User: What is the target, and where does the binder sit?

Advisor: The target is listed as a bacterial dihydrolipoyl dehydrogenase, though the sequence may be just one domain. The binder, a nanobody, sits on a mostly helical surface rich in charged side chains. All structures and binding effects here are computed predictions, not laboratory measurements.

User: The target sequence is: MSESIKLIYKILKILEQSMDYPEFDVDRLSPEALGISASRRDALLEMLLKKGYIDGIEVKKYIGDKYNTVIGIENIKITIDGLEYLEDNSLMKKAANLAKGIAEIVS

The starting nanobody is: QVQLVESGGGLVQPGGRLRLSCAASGFWFLLDSMQWYRQSPGTERELVAAIDLIIDELDYGDSVKGRFTISRDNAKTTVYLEMNSLKPEDTATYYCSAIKGTKQYWGRGTQVTVSS

Backbone model:
């Protein structure tokens, strides 16, 4: 699994787990917490927004920038499509484990 | 916040085994990762093992790779460190650590002594 795909899965999983709480801790998605640049974090969030996996954020375009800036992350939420993405990736993870011959998959 | 309580330390002979436990109370399901660190007198704390609680990725210090195993039990909100083939240089205070976002929390530590 590529580094970016791992981060996308991690972001969506954090948001899914946070649904049980009235407030979302934005620091968990900070560039520092994710170990990436602010530009890369914003690019990943924009991709998730365009795919409809998250909602509640705004994207601002600045002249000359390759990637847009994201604001309003405190309002971020996962969508039903995002939840389906998490389920599909869980199935792909189990399929990959079967290909490796892991005993829990071979019954 | 989160509180971390280590247990399982003690005196063991070279080649022996120990299992450390770190029980977390508070915001277990909001934690991003947990780690084991160790420190001998006169040295800096060093990373022993880490687990990403979101994606289950593991990491180990070079000196313990292949001998130590980190794992977790969500039902008990606990992280473990299985220590095998223990050596005198593994003697240290072992600290549990947890991370939520950029914030890091520490336990009080448990002593492991490997000596004949």
């Amino acid at each position: 699994m590529s580094e970016s795909i791992k981060l996308i899965y991690k972001i969506l999983k954090i948001l899914e787990q946070s649904m049980d709480y009235p407030e979302f801790d934005v620091d968990r998605l900070s560039p520092e917490a994710l170990g990436i640049s602010a530009s890369r974090r914003d690019a990943l969030l924009e991709m998730l927004l365009k795919k409809g996996y998250i909602d509640g954020i705004e994207v601002k375009k600045y002249i000359g920038d390759k990637y847009n800036t994201v604001i309003g992350i405190e309002n971020i939420k996962i969508t039903i499509d995002g939840l389906e993405y998490l389920e599909d990736n869980s199935l792909m993870k189990k399929a990959a484990n079967l290909a490796k011959g892991i005993a829990e998959i071979v019954s | 916040q989160v509180q971390l309580v280590e247990s399982g330390g003690g005196l063991v002979q070279p080649g022996g085994r120990l299992r450390l436990s770190c029980a977390a109370s508070g915001f277990w399901f909001l934690l991003d990762s947990m780690q084991w660190y160790r420190q001998s007198p006169g040295t800096e704390r060093e990373l022993v093992a880490a687990i990403d609680l979101i994606i289950d990725e593991l990491d180990y210090g070079d000196s313990v790779k292949g001998r130590f195993t980190i794992s977790r039990d969500n039902a008990k909100t606990t992280v473990y460190l299985e220590m095998n083939s223990l050596k005198p240089e593994d003697t240290a205070t072992y600290y549990c650590s947890a991370i939520k976002g950029t914030k890091q929390y520490w336990g009080r530590g448990t002593q492991v002594t490997v000596s004949s």

Numbering runs sequentially along each chain, not by an antibody scheme. Each mutation is made in the best nanobody so far, called the reference.

In CDR1, Asp32 lies against the target's Arg28 and forms a salt bridge with it. Rate aspartate 32 to serine: helps, hurts, or neutral?

Advisor: It hurts badly in the prediction, and no reliable binding pose emerges. Serine is short and uncharged, so it probably cannot hold the arginine as a carboxylate does.

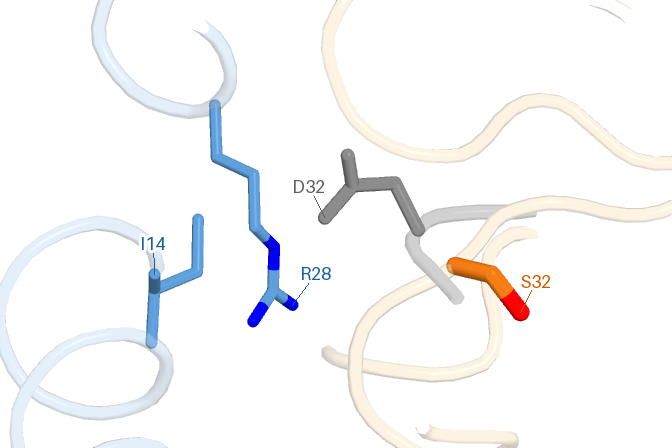
Aspartate 32 to serine is overlaid on the reference pose, with the old side chain gray, the new one orange, and the target's Ile14 and Arg28 blue. In every panel, a dashed line is a polar contact in that particular model; the discussion ignores those that don't recur across predictions.

User: In CDR3, Lys100 forms a salt bridge with the target's Asp25 and rests against its Arg28. What's the binding outcome of lysine 100 to tyrosine?

Advisor: A predicted reduction. Tyrosine touches both target residues and hydrogen-bonds to Asp25, but a rigid, bulky ring may suit this polar spot poorly.

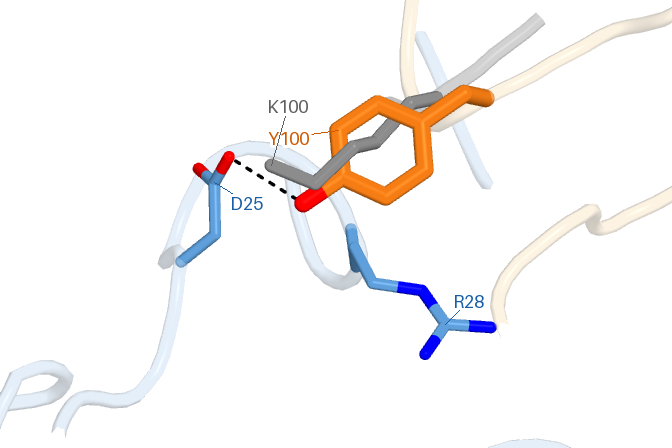
Lysine 100 to tyrosine is shown with the target's Asp25 and Arg28.

User: The binder's Thr102 makes backbone and side-chain hydrogen bonds to the target's Asp27, and nestles against that residue, Glu32 and Ala33. What does threonine 102 to tyrosine do to affinity?

Advisor: It lowers predicted affinity sharply, leaving the nanobody's placement uncertain. The ring is probably too large for the space threonine fills.

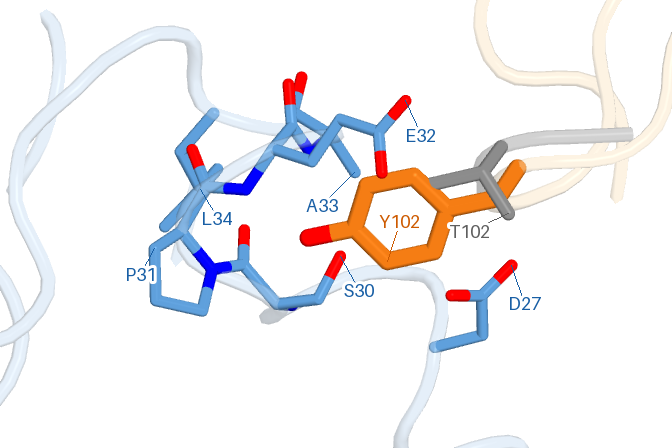
Threonine 102 to tyrosine is overlaid on the reference pose near the target's Asp27, Glu32 and Ala33.

User: In CDR2, Glu57 lies along the target's Lys6 in a salt bridge. True or false: the glutamate 57 to aspartate mutant would outperform the reference.

Advisor: False, the two are predicted to tie, so glutamate stays. The shorter aspartate loses the packing but keeps the salt bridge, suggesting that charge matters more than length here.

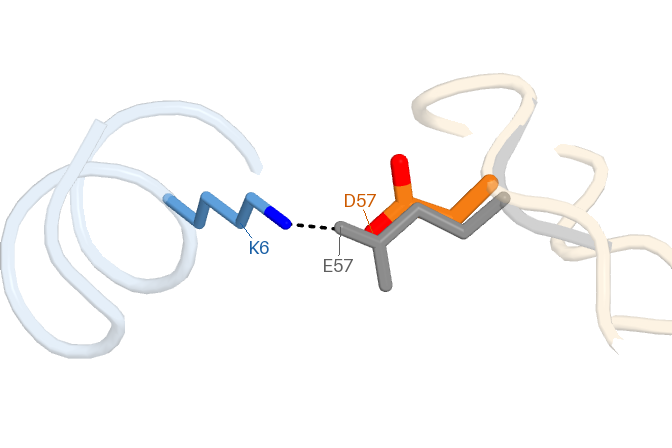
Glutamate 57 to aspartate is shown with the target's Lys6.

User: True or false: changing that same partner of the target's Lys6, glutamate 57, to tyrosine would boost affinity.

Advisor: False; predicted affinity goes down. Tyrosine finds no lasting contact with the target, and the missing charge pair is the likely cost.

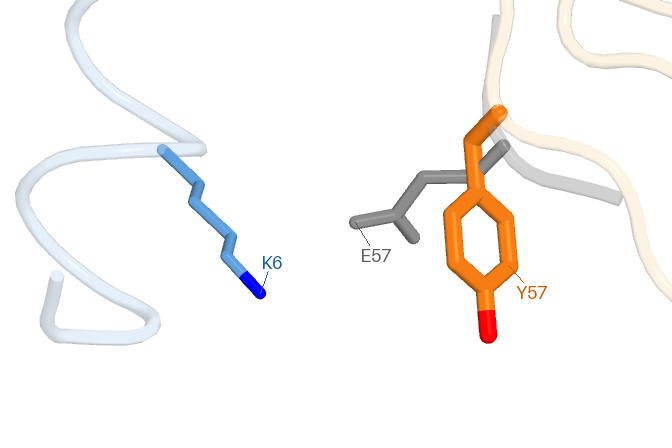
Glutamate 57 to tyrosine is shown with the target's Lys6.

User: Back to Asp32, which pairs with the target's Arg28. Does aspartate 32 to glycine help, hurt, or make no difference?

Advisor: It hurts predicted binding severely, and the complex has no dependable arrangement. As with serine, the likely cause is losing the carboxylate that holds the arginine.

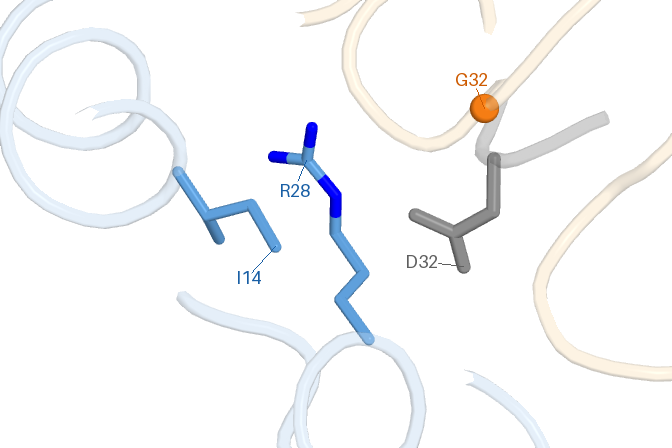
Aspartate 32 to glycine is shown with the target's Ile14 and Arg28.

User: What's the outcome of threonine 102 to asparagine, where threonine bonds to the target's Asp27 and touches its Glu32 and Ala33?

Advisor: A large reduction in predicted binding, with no convincing pose. Asparagine can also hydrogen-bond, but it is longer and branches farther out, so polarity without the fitting shape seems insufficient.

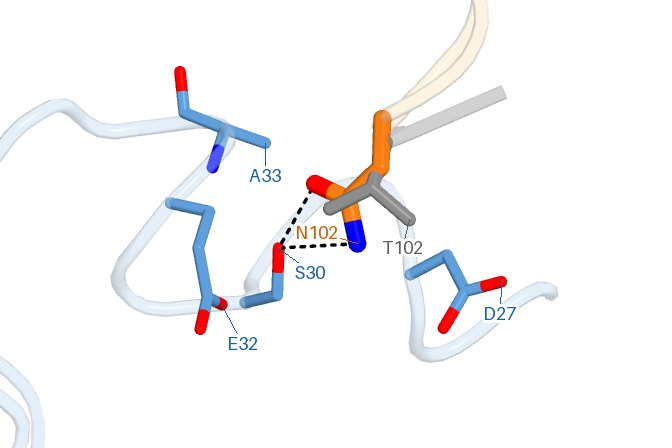
Threonine 102 to asparagine is shown with the target's Asp27, Glu32 and Ala33.

User: In CDR2, Ile55 leans on the target's Tyr9 and Lys10. What does isoleucine 55 to leucine do to affinity?

Advisor: Nothing meaningful; computed affinity holds steady and isoleucine stays. Leucine keeps those contacts and adds a backbone hydrogen bond to the target's Lys93, without evident benefit. Either hydrophobic isomer seems able to cover this patch.

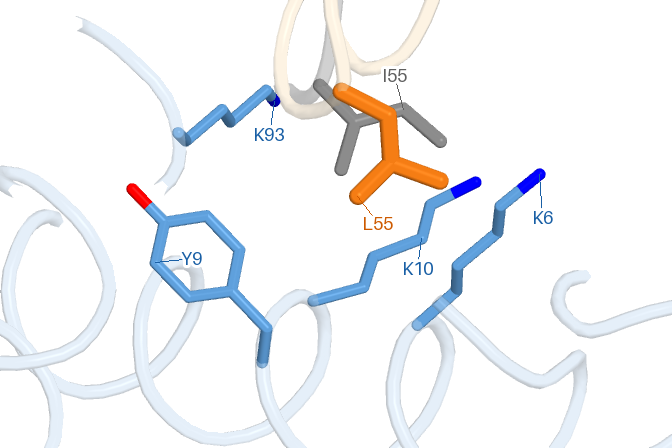
Isoleucine 55 to leucine is shown with the target's Tyr9, Lys10 and Lys93.

User: True or false: aspartate 32 to histidine, at the salt bridge to the target's Arg28, would outperform the reference.

Advisor: False, it is predicted to underperform. Histidine touches the target's Ile14 and Arg28 and hydrogen-bonds to the arginine's backbone. The binder's Leu30 gains packing against that arginine, while its Lys100 loses it. The new contacts may partly offset the lost salt bridge, making this milder than serine or glycine.

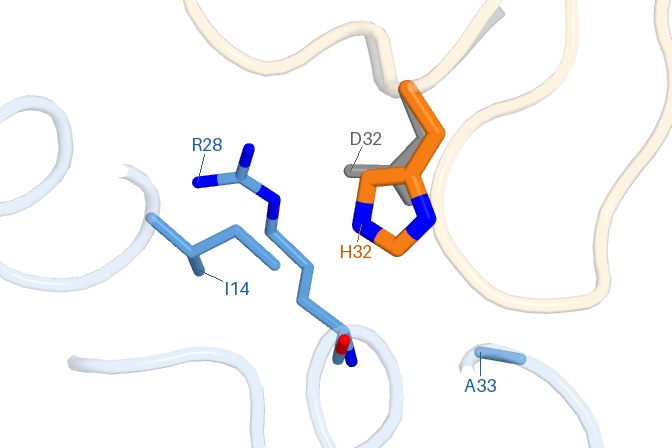
Aspartate 32 to histidine is shown with the target's Ile14, Arg28 and Ala33.

User: In CDR1, Leu30 touches the target's Tyr21 and makes a backbone hydrogen bond to its Arg28. True or false: leucine 30 to proline would boost affinity.

Advisor: True, predicted affinity goes up, and this mutant becomes the reference. The hydrogen bond disappears, but proline fits against the target's Gln17, Tyr21 and Arg28. Its ring also restricts the backbone, which may steady the loop in a shape suited to binding.

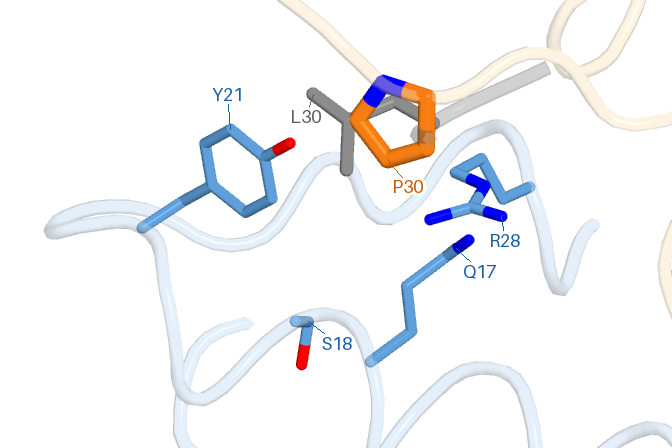
Leucine 30 to proline is shown with the target's Gln17, Tyr21 and Arg28.

User: The binder's Phe29 only grazes the target's Tyr21. Rate phenylalanine 29 to serine: helps, hurts, or neutral?

Advisor: Neutral in the prediction, so phenylalanine stays. Serine brushes the target's Tyr21 and Asp25. The binder's Trp28 gains contact with the target's Glu23 and Asp25, while Pro30 in the same loop loses the target's Arg28; these shifts may cancel.

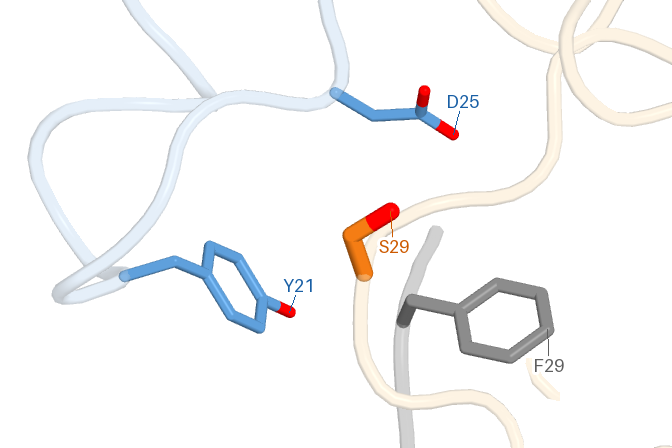
Phenylalanine 29 to serine is shown with the target's Tyr21 and Asp25.

User: Lys100 still pairs with the target's Asp25 and touches its Arg28. What's the outcome of lysine 100 to valine?

Advisor: No meaningful shift in predicted binding, and the reference stands. Valine keeps the arginine contact, while the binder's Lys103 takes over the salt bridge, possibly compensating.

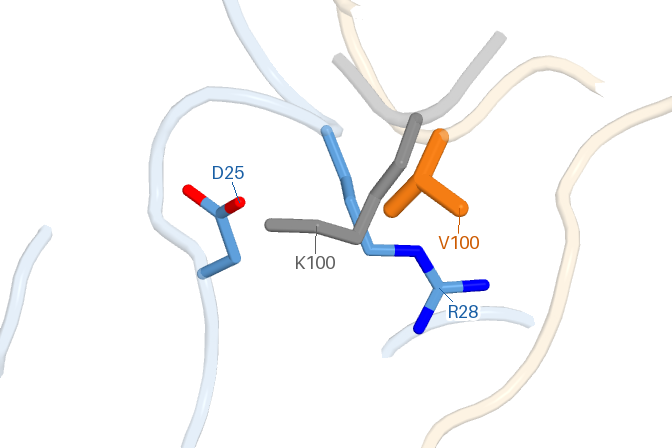
Lysine 100 to valine is shown with the target's Asp25 and Arg28.

User: What does aspartate 32 to asparagine, again at the charge pair with the target's Arg28, do to affinity?

Advisor: It lowers modelled affinity greatly. Asparagine hardly reaches the arginine, and the binder's Lys100 loses its packing there too. Since asparagine is nearly aspartate's shape but neutral, this points strongly to the negative charge.

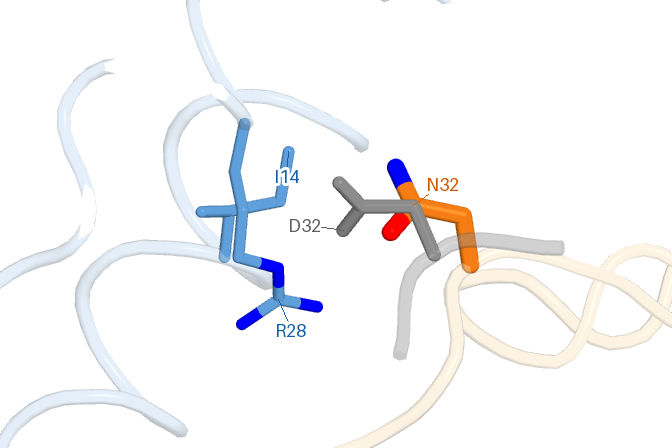
Aspartate 32 to asparagine is shown with the target's Ile14 and Arg28.

User: In CDR3, Gly101 skims the target's Asp27, Arg28 and Ala33. True or false: the glycine 101 to glutamine mutant would beat the reference.

Advisor: False, it is predicted to fall far short, with no trustworthy pose. There may be no room for a side chain, or the loop may need backbone angles that favor glycine.

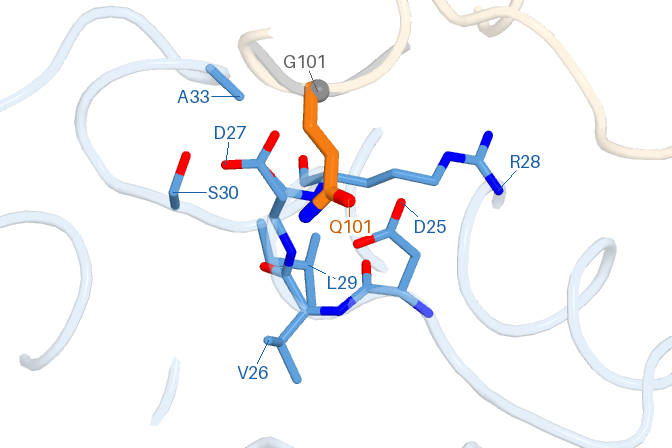
Glycine 101 to glutamine is overlaid on the reference pose near the target's Asp27, Arg28 and Ala33.

User: The binder's Gln104 has no persistent target contact. True or false: glutamine 104 to glutamate would boost affinity.

Advisor: False; predicted affinity stays level, and glutamine remains. Glutamate doesn't engage the target either, so its charge presumably has little to act on.

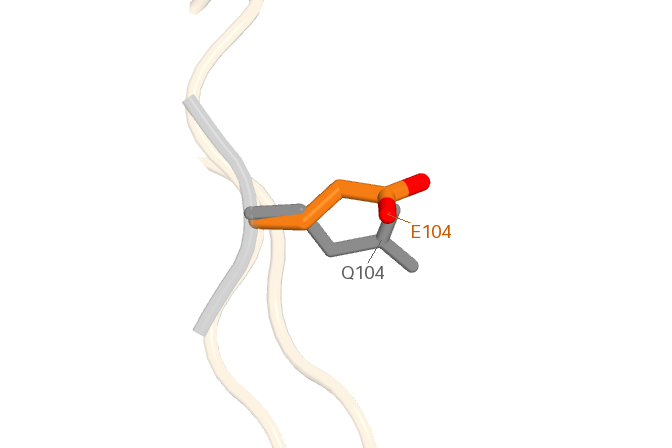
Glutamine 104 to glutamate is shown, with no target residue close enough to draw.

User: Thr102 still bonds to the target's Asp27 and fits against it, Glu32 and Ala33. How would you rate threonine 102 to serine?

Advisor: It hurts predicted binding. Serine preserves the hydrogen bonds but loses the packing, although the binder's Lys100 now rests against the target's Asp25. Threonine's extra methyl group probably provides the snug fit.

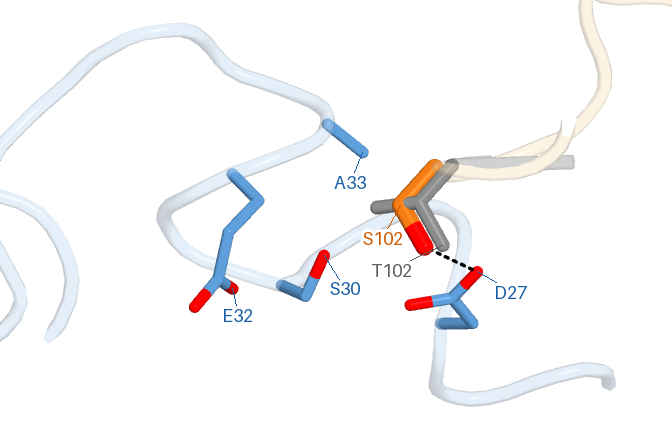
Threonine 102 to serine is shown with the target's Asp27, Glu32 and Ala33.

User: What's the outcome of lysine 100 to threonine, given lysine's salt bridge to the target's Asp25 and contact with its Arg28?

Advisor: A predicted improvement, so Thr100 joins Pro30 in the reference. Threonine only lightly touches the target's Asp27 and Arg28, so the contacts don't explain the gain. A small polar residue may suit this loop better than long lysine, bulky tyrosine or nonpolar valine.

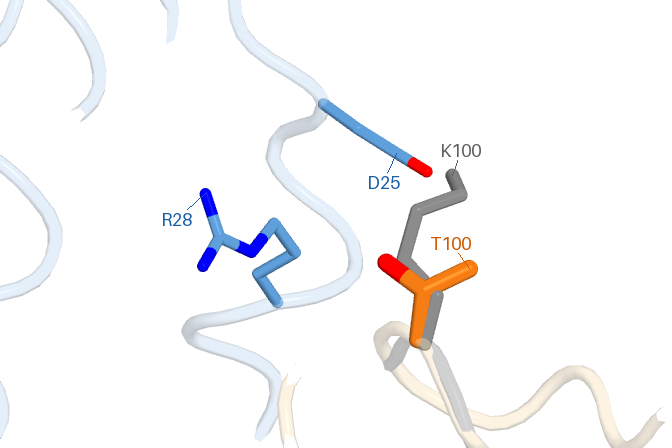
Lysine 100 to threonine is shown with the target's Asp25 and Arg28.

User: What does glycine 101 to aspartate do to affinity, where glycine just brushes the target's Asp27, Arg28 and Ala33?

Advisor: It lowers expected affinity steeply, and no clear pose is found. As with glutamine, crowding or backbone strain is plausible, perhaps with added repulsion from the target's nearby aspartates.

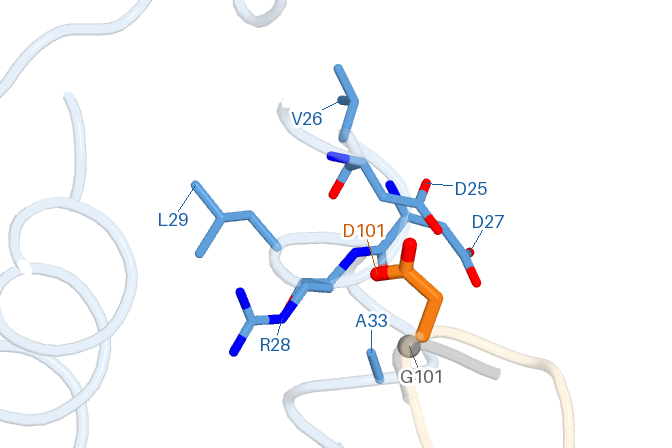
Glycine 101 to aspartate is overlaid on the reference pose near the target's Asp25, Asp27, Arg28 and Ala33.

User: In CDR2, Ile54 sits against the target's Lys10, Lys13 and Ile14. True or false: the isoleucine 54 to tryptophan mutant would outperform the reference.

Advisor: False, it is predicted to do far worse. Tryptophan keeps those contacts and reaches the target's Gln17, but the binder's Pro30 and Asp32 lose their packing against the target's Tyr21 and Arg28, respectively. The binder's Glu57 also nears the target's like-charged Glu3. The large ring probably pushes the nanobody out of position.

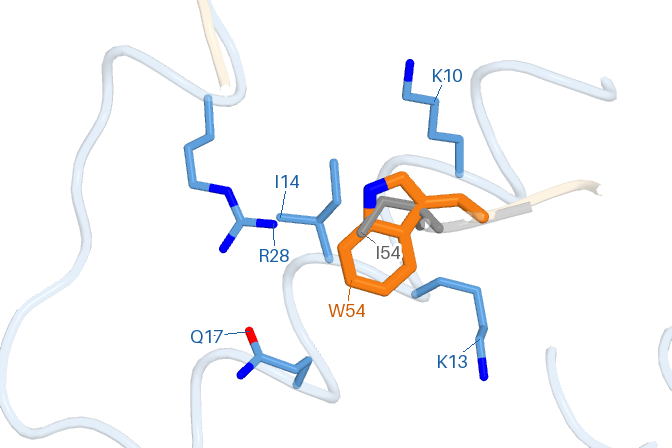
Isoleucine 54 to tryptophan is shown with the target's Lys10, Lys13, Ile14 and Gln17.

User: Which design comes out best overall?

Advisor: The one combining leucine 30 to proline with lysine 100 to threonine. It is predicted to bind far better than the start, with a confidently modelled interface.

Its sequence is: QVQLVESGGGLVQPGGRLRLSCAASGFWFPLDSMQWYRQSPGTERELVAAIDLIIDELDYGDSVKGRFTISRDNAKTTVYLEMNSLKPEDTATYYCSAITGTKQYWGRGTQVTVSS

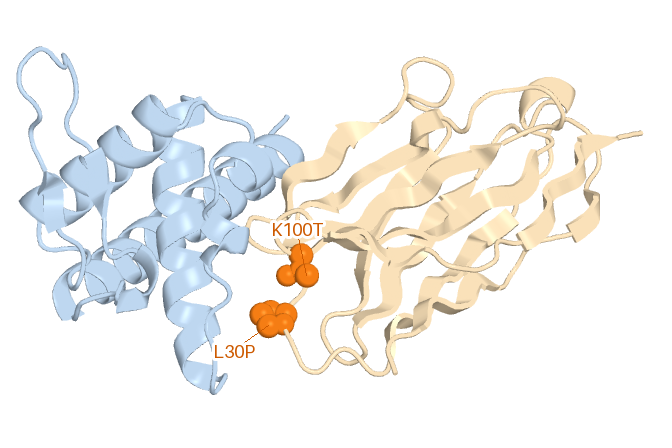
The final complex shows the target in pale blue and the binder in pale orange, with the changed side chains, Pro30 and Thr100, as orange spheres.

User: So what does this target want from a binder?

Advisor: The predictions favor acidic side chains facing its basic ones: above all Asp32 against the target's Arg28, and either acid at binder position 57 against its Lys6. The binder's Asp52 also pairs with the target's Lys10, though no mutant tests it.

For packing, they favor proline at binder position 30, isoleucine at 54, and isoleucine or leucine at 55. In CDR3 they favor a small polar threonine at 100, glycine at 101, and threonine at 102, which both hydrogen-bonds to the target's Asp27 and fits against its Glu32 and Ala33.

They argue against removing the binder's charge at 32 or 57, adding a side chain at 101, reshaping 102, or placing large aromatic rings at 54 or 100, even where those rings add contacts.